How can a small helical protein grip a surface where greasy and aromatic side chains lie among polar groups and stretches of loop? Covering nonpolar atoms is generally favorable, but shutting a polar group away from water has a cost unless it finds a partner. The target posing this problem is a helix-turn-helix (HTH) domain-containing protein from Bacteroidota.

Target sequence: MTFLEQLHLWQRMSGLIKRKATGPPEEFAKRLGLKRTALFRHLETLRSMGADIRYCRERQSYFFETDFEFRI

Starting binder, 81 residues: SKRKKQYMKLLEEMEKFYKDDPEIRKLAKKVKDVVQGRKPEDWEDLVKELKKIIKESKKSGESTEKIFAKAILLAILIALA

Backbone model:
Amino acid sequence: MTFLEQLHLWQRMSGLIKRKATGPPEEFAKRLGLKRTALFRHLETLRSMGADIRYCRERQSYFFETDFEFRI
Amino acid sequence: SKRKKQYMKLLEEMEKFYKDDPEIRKLAKKVKDVVQGRKPEDWEDLVKELKKIIKESKKSGESTEKIFAKAILLAILIALA
């Protein structure tokens, strides 16, 4: 995986989280082509960039508790 | 700022991803140091250095991926000016 591909992954994750369209962890990982552990690692990376990412059981989606936009 | 925090983490991720490429790793560290500093002349000097390095990379036929990584560093530096 190139660094450009990693940037595109973070942009895609951020877009899905913003729209509350991720599904539960297993589905989110599968959609991204990731193992579950890799998904959690990338979620933590986004959190360290300032994203407050939480999971809603009712919506079955990750979401941003506060506004966050990933931009280069 | 929120954007500065995001770009600082991105620079750290670049350092890790390119740990086996001393040129890119060191450039990422230089950009981090300048973005954290308060000296505008250091910023301008690094912009000039990065532009020169990118030009030389294109002439020497360095991989598109490596040239893109250097362009990202330049874009971050310019965005936080």

All structures and changes in binding here are computed, and none has been checked by experiment. Each round makes replacements in the best design so far and is judged against it.

## Round 1: K9V

Problem: Predicted gain, loss or no change from K9V?

Solution: A large gain. The starting binder has no reliable modelled placement on the target. With valine at this position in helix 1, it settles into place, and V9 rests against target S48 and M49. A compact nonpolar group probably suits the methionine better than a long, charged lysine does. K9V is kept.

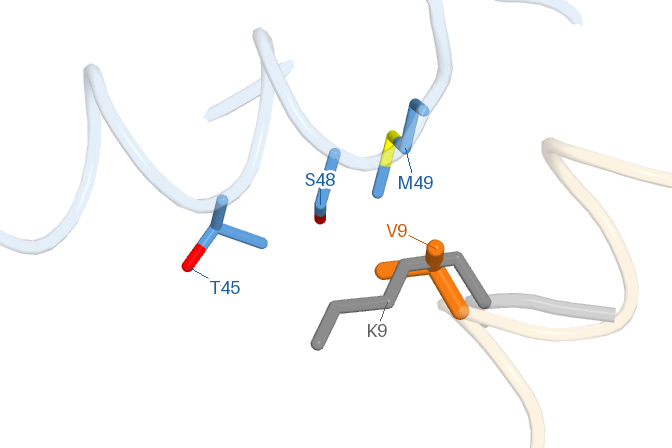
K9V beside target T45, S48 and M49, with the old side chain gray, the new one orange and target residues blue. Here and below, any dashes link polar atoms that lie close in one sampled model; the text follows the consensus of the predictions, so the two can differ.

## Round 2: E13K

Problem: Identify the predicted impact of E13K on binding strength.

Solution: It decreases. Lysine lies against target W10 and T45 in helix 1's interface, just as glutamate does, while binder Q6 loses touch with target F68. The reversed charge may be unwelcome, but the contacts offer no clear cause. E13 stays.

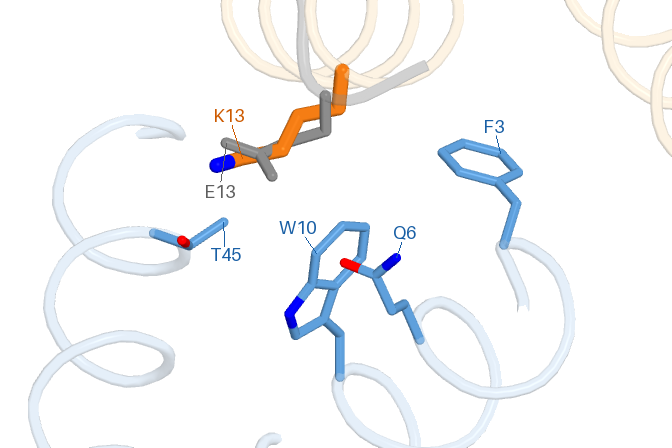
E13K with target F3, Q6, W10 and T45.

## Round 3: F17I

Problem: Describe the predicted binding consequence of F17I or two.

Solution: Steep decline. Binder F17, in helix 1, spreads across target M1, T2 and F3, whereas isoleucine reaches only F3. Binder F68 picks up target L7, but binder E13 loses T45. Both side chains are hydrophobic, so the ring's breadth seems to be what matters. F17 stays.

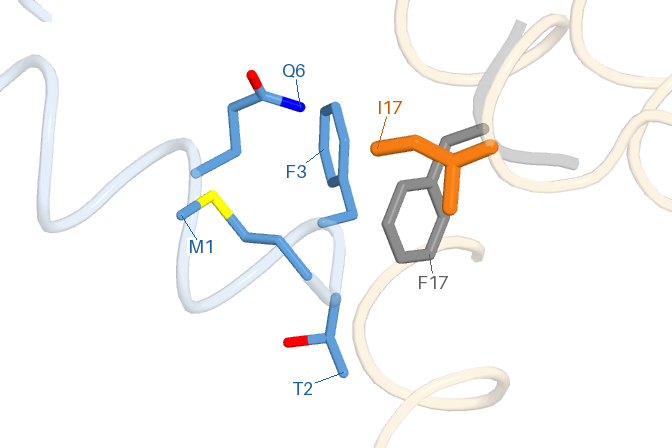
F17I with target M1, T2, F3 and Q6.

## Round 4: L10H

Problem: For predicted binding, is L10H an upgrade or a downgrade?

Solution: A major downgrade. Binder L10, in helix 1, nestles among target F3, W10 and I72. With histidine, the binder can no longer be placed reliably. A polar ring is probably a poor match for such greasy surroundings. L10 stays.

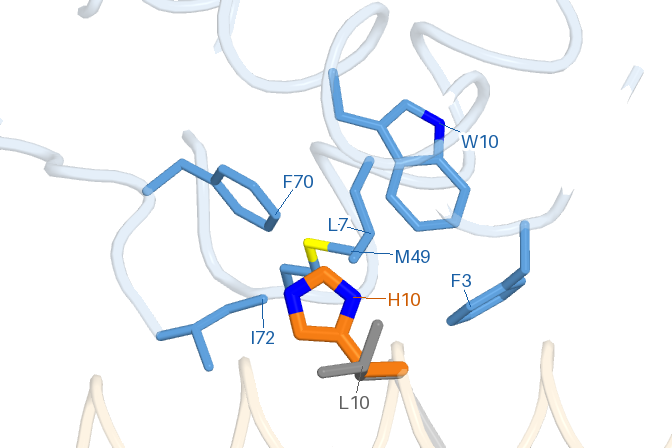
L10H, laid onto the earlier design's pose, with target F3, L7, W10, M49, F70 and I72.

## Round 5: A79K

Problem: Does A79K bring a computed gain, a loss or no change?

Solution: A gain. Alanine, in helix 4, makes no lasting contact. Lysine reaches target I72, lying against it and hydrogen bonding to its backbone, and binder F68 gains target L7. The added reach apparently outweighs the like charge of nearby target R71. A79K is kept.

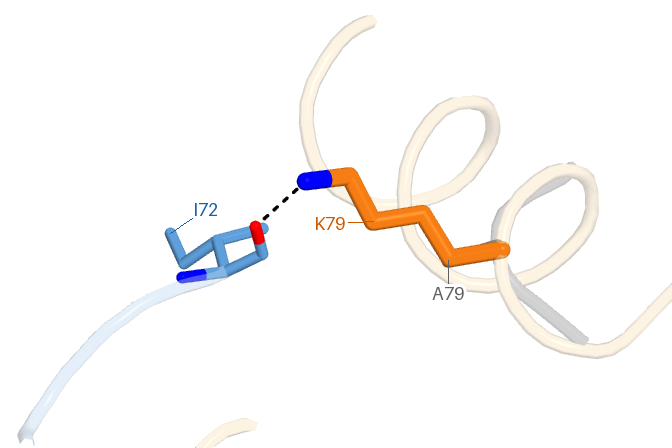
A79K with target I72.

## Round 6: E65Q

Problem: What is the expected impact of E65Q on binding strength?

Solution: It decreases. Either side chain at this helix 4 position touches target T2, so the contacts do not explain the result. The negative charge may be useful near the start of the target's first helix. E65 stays.

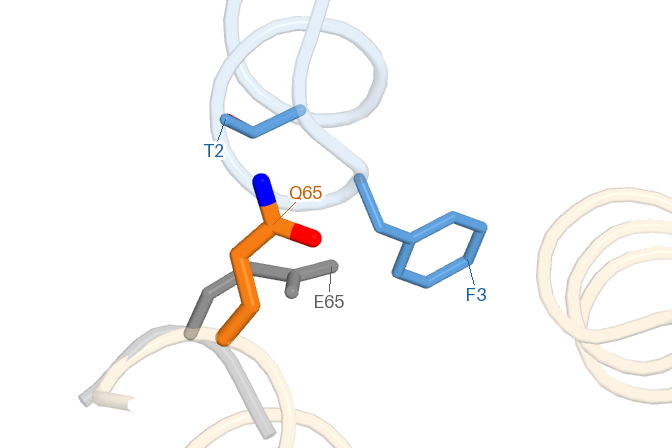
E65Q with target T2 and F3.

## Round 7: E13T

Problem: What is the modelled binding consequence of E13T?

Solution: Negligible. Threonine keeps target W10 and trades T45 for F3. Meanwhile binder L10 gains target L7, and binder F17 gains target Q6. These shifts may roughly cancel. E13 stays.

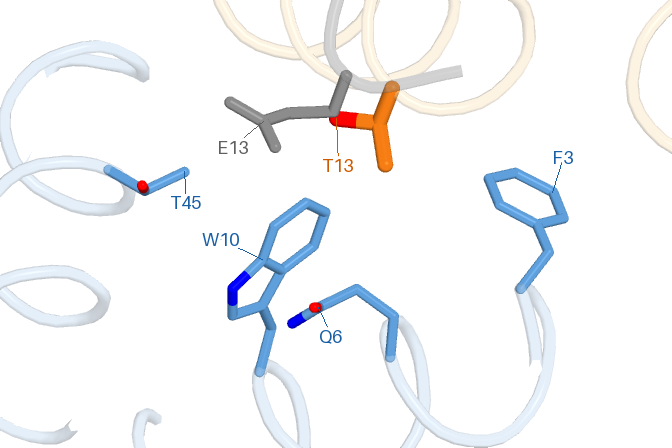
E13T with target F3, Q6, W10 and T45.

## Round 8: Y7F

Problem: Is Y7F a predicted upgrade or downgrade?

Solution: Neither; a sideways move. Binder Y7, in helix 1, touches target I72, while phenylalanine, lacking the hydroxyl, has no consistent partner. That contact seems to count for little. Y7 stays.

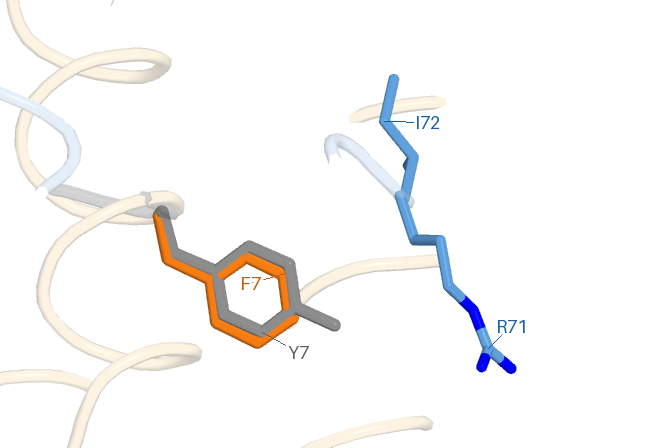
Y7F with target R71 and I72.

## Round 9: Y18V

Problem: Gain, loss or no change in predicted binding from Y18V?

Solution: A large loss. Binder Y18, in helix 1, leans on target F3, which valine fails to reach. Binder F17, E65 and I72 also lose target M1, T2 and L7 respectively. New contacts, binder F17 with target Q6 and binder F68 with target F3, do not compensate. The tyrosine may help seat this whole end of the interface, and it stays.

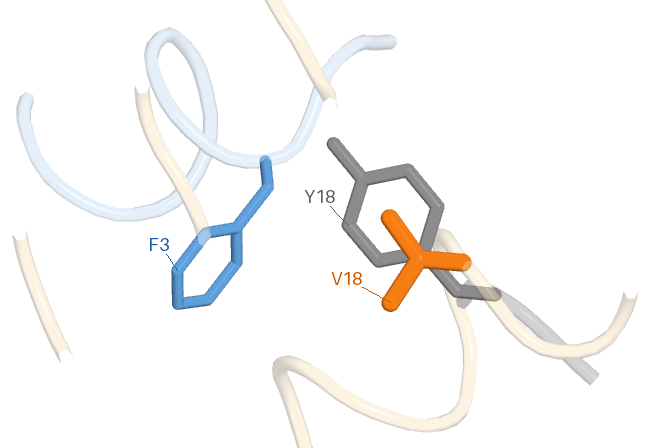
Y18V with target F3.

## Round 10: Q6R+F68A

Problem: Identify the predicted impact of Q6R+F68A on binding strength.

Solution: It increases. In helix 1, binder Q6 touches target M49 and F68 and hydrogen bonds to the backbone of E69 and R71. Arginine keeps M49 and the R71 bond, gives up F68 and E69, and also lies along R71. In helix 4, binder F68 covers target L4 and L7, while alanine merely grazes L4.

Binder L10 shifts from target F3 and I72 to W10, M49 and F70, suggesting that the binder reseats itself. Neither replacement is tested alone, so the credit belongs to the pair, and both are kept.

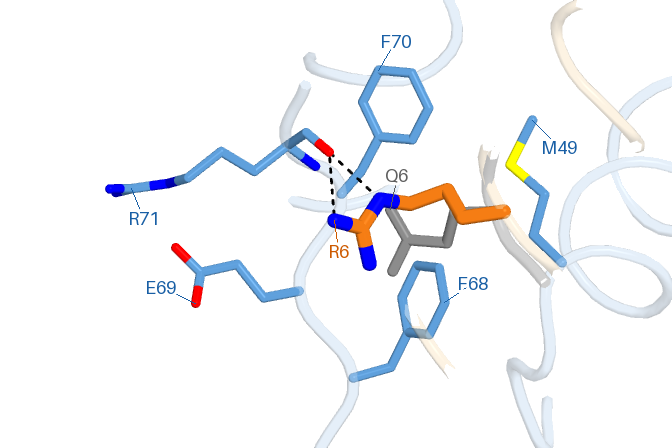
Q6R with target M49, F68, E69, F70 and R71.

## Round 11: K5R

Problem: Describe the computed binding consequence of K5R.

Solution: Improvement. Both side chains at this helix 1 position lie against target M49 and G50, but arginine adds a hydrogen bond to the backbone of S48. Binder R6 also gains target F70. With the charge unchanged, the benefit plausibly comes from arginine's longer reach and extra hydrogen bond donors. K5R is kept.

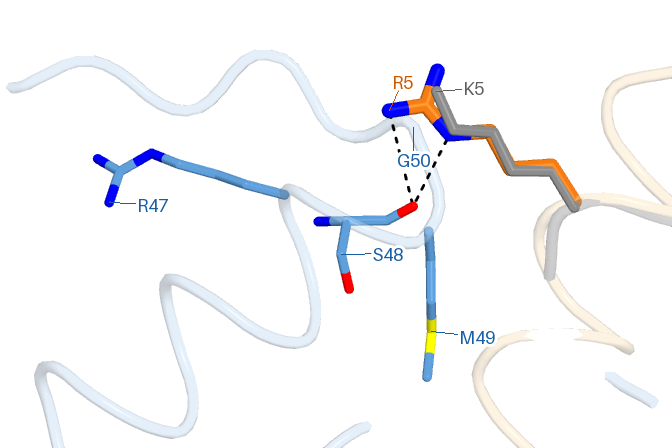
K5R with target R47, S48, M49 and G50.

## Round 12: Y18F

Problem: For modelled binding, is Y18F an upgrade or a downgrade?

Solution: A downgrade. The ring still meets target F3, and binder E65 gains contact with F3 and hydrogen bonds to the backbone of F3 and L4. Yet binder L10 loses target W10. The hydroxyl may subtly influence how the binder sits, though no hydrogen bond from it to the target is seen. Y18 stays.

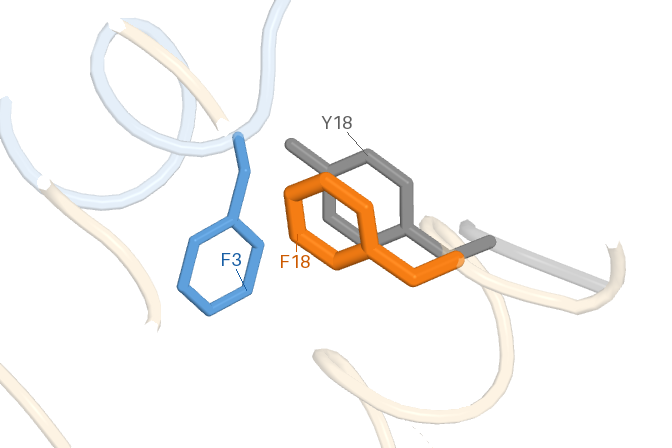
Y18F with target F3.

## Round 13: E13T

Problem: Predicted gain, loss or no change from E13T in the present design?

Solution: A loss. Glutamate now touches target F3, W10 and T45, so threonine gives up T45 without adding F3 as it does in round 7. Binder R5, F17 and I72 lose target G50, M1 and L7 respectively, while binder F17 gains target Q6, and binder E65 and A68 gain target L4. A replacement's effect evidently depends on the rest of the design. E13 stays.

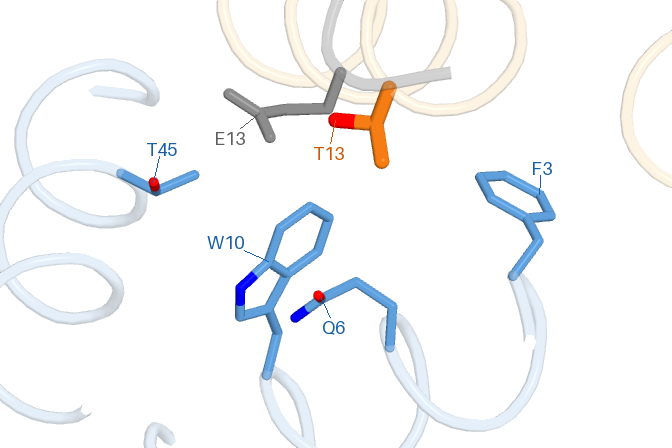
E13T with target F3, Q6, W10 and T45.

## Round 14: Y18R

Problem: How is Y18R expected to affect binding strength?

Solution: It decreases sharply. The tyrosine ring against target F3 gives way to a flexible, charged chain, and no dependable bound arrangement emerges. Taken with valine and phenylalanine, this suggests that an aromatic ring matters most here and the hydroxyl adds something further. Y18 stays.

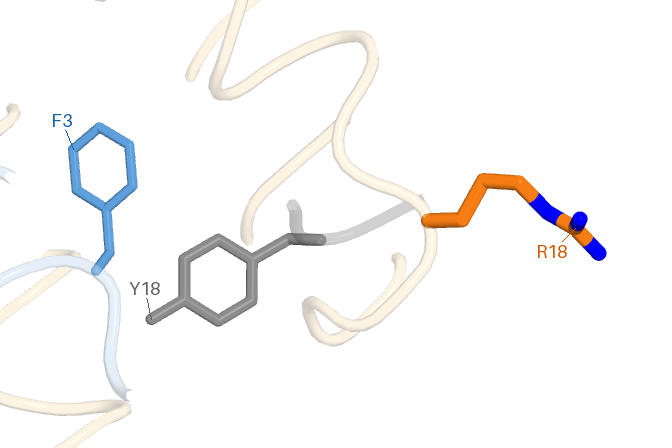
Y18R, laid onto the earlier design's pose, with target F3.

## Round 15: K79Q

Problem: What is the predicted binding consequence of K79Q?

Solution: Decline. Binder K79 lies against target I72, which the shorter, neutral glutamine only brushes. As with alanine, insufficient reach is a likely reason, although charge may contribute. K79 stays.

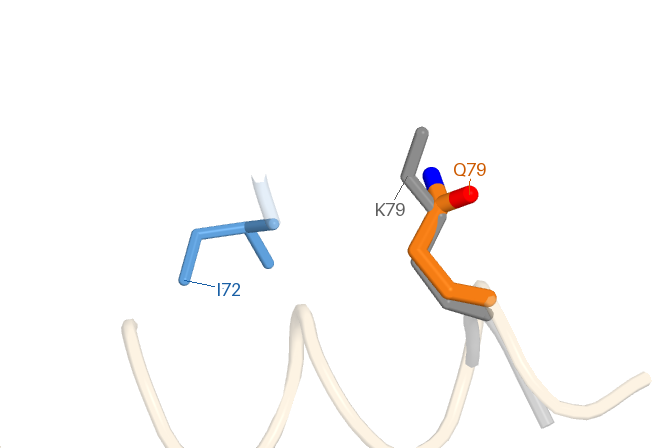
K79Q with target I72.

## Round 16: V9I

Problem: Is V9I an upgrade or a downgrade for computed binding?

Solution: A downgrade. Isoleucine meets target S48 and M49 as valine does, but binder R5 loses target G50. The extra carbon may nudge the helix away, which would fit a preference for a compact side chain here. V9 stays.

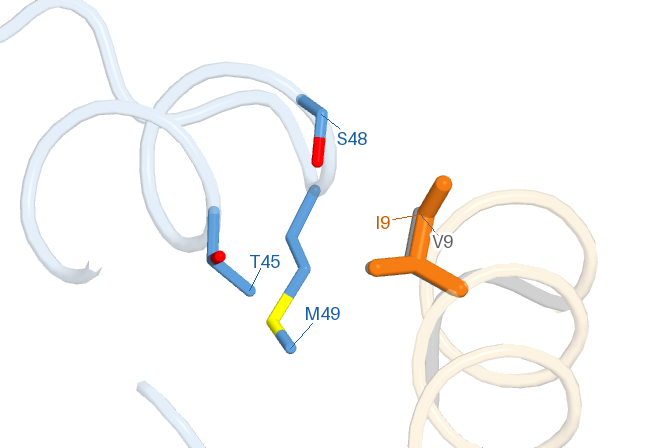
V9I with target T45, S48 and M49.

## What the predictions favor

The best design overall comes from round 11 and carries K5R+Q6R+K9V+F68A+A79K. It is predicted to bind far better than the starting binder, with a confidently modelled interface.

Final sequence: SKRKRRYMVLLEEMEKFYKDDPEIRKLAKKVKDVVQGRKPEDWEDLVKELKKIIKESKKSGESTEKIAAKAILLAILIKLA

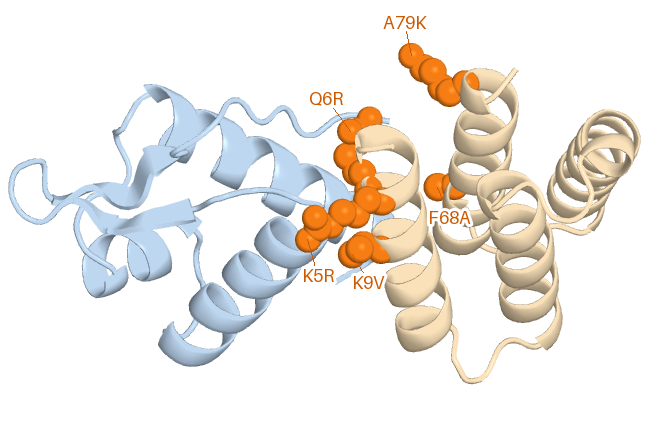
The whole final complex, with the target pale blue, the binder pale orange and side chains that differ from the start as orange spheres.

The predictions favor a nonpolar and aromatic core on binder helix 1: compact V9 against target S48 and M49, L10 among target W10, M49 and F70, and the rings of F17 and Y18 at target F3, which binder M14 and I72 also touch.

Around that core, they favor long, positively charged side chains. Binder R5 hydrogen bonds to the backbone of target S48, and binder R6, introduced together with A68, to that of R71. Binder K79 reaches target I72. Glutamate is the best-supported choice at binder positions 13 and 65, while position 7 accepts tyrosine or phenylalanine.

The binder changes to avoid are lysine or extra bulk at 9, histidine at 10, lysine or threonine at 13, glutamine at 65, a shorter side chain at 79, and removal of the hydroxyl at 18. Giving up the ring at 17 or 18 is predicted to be especially costly.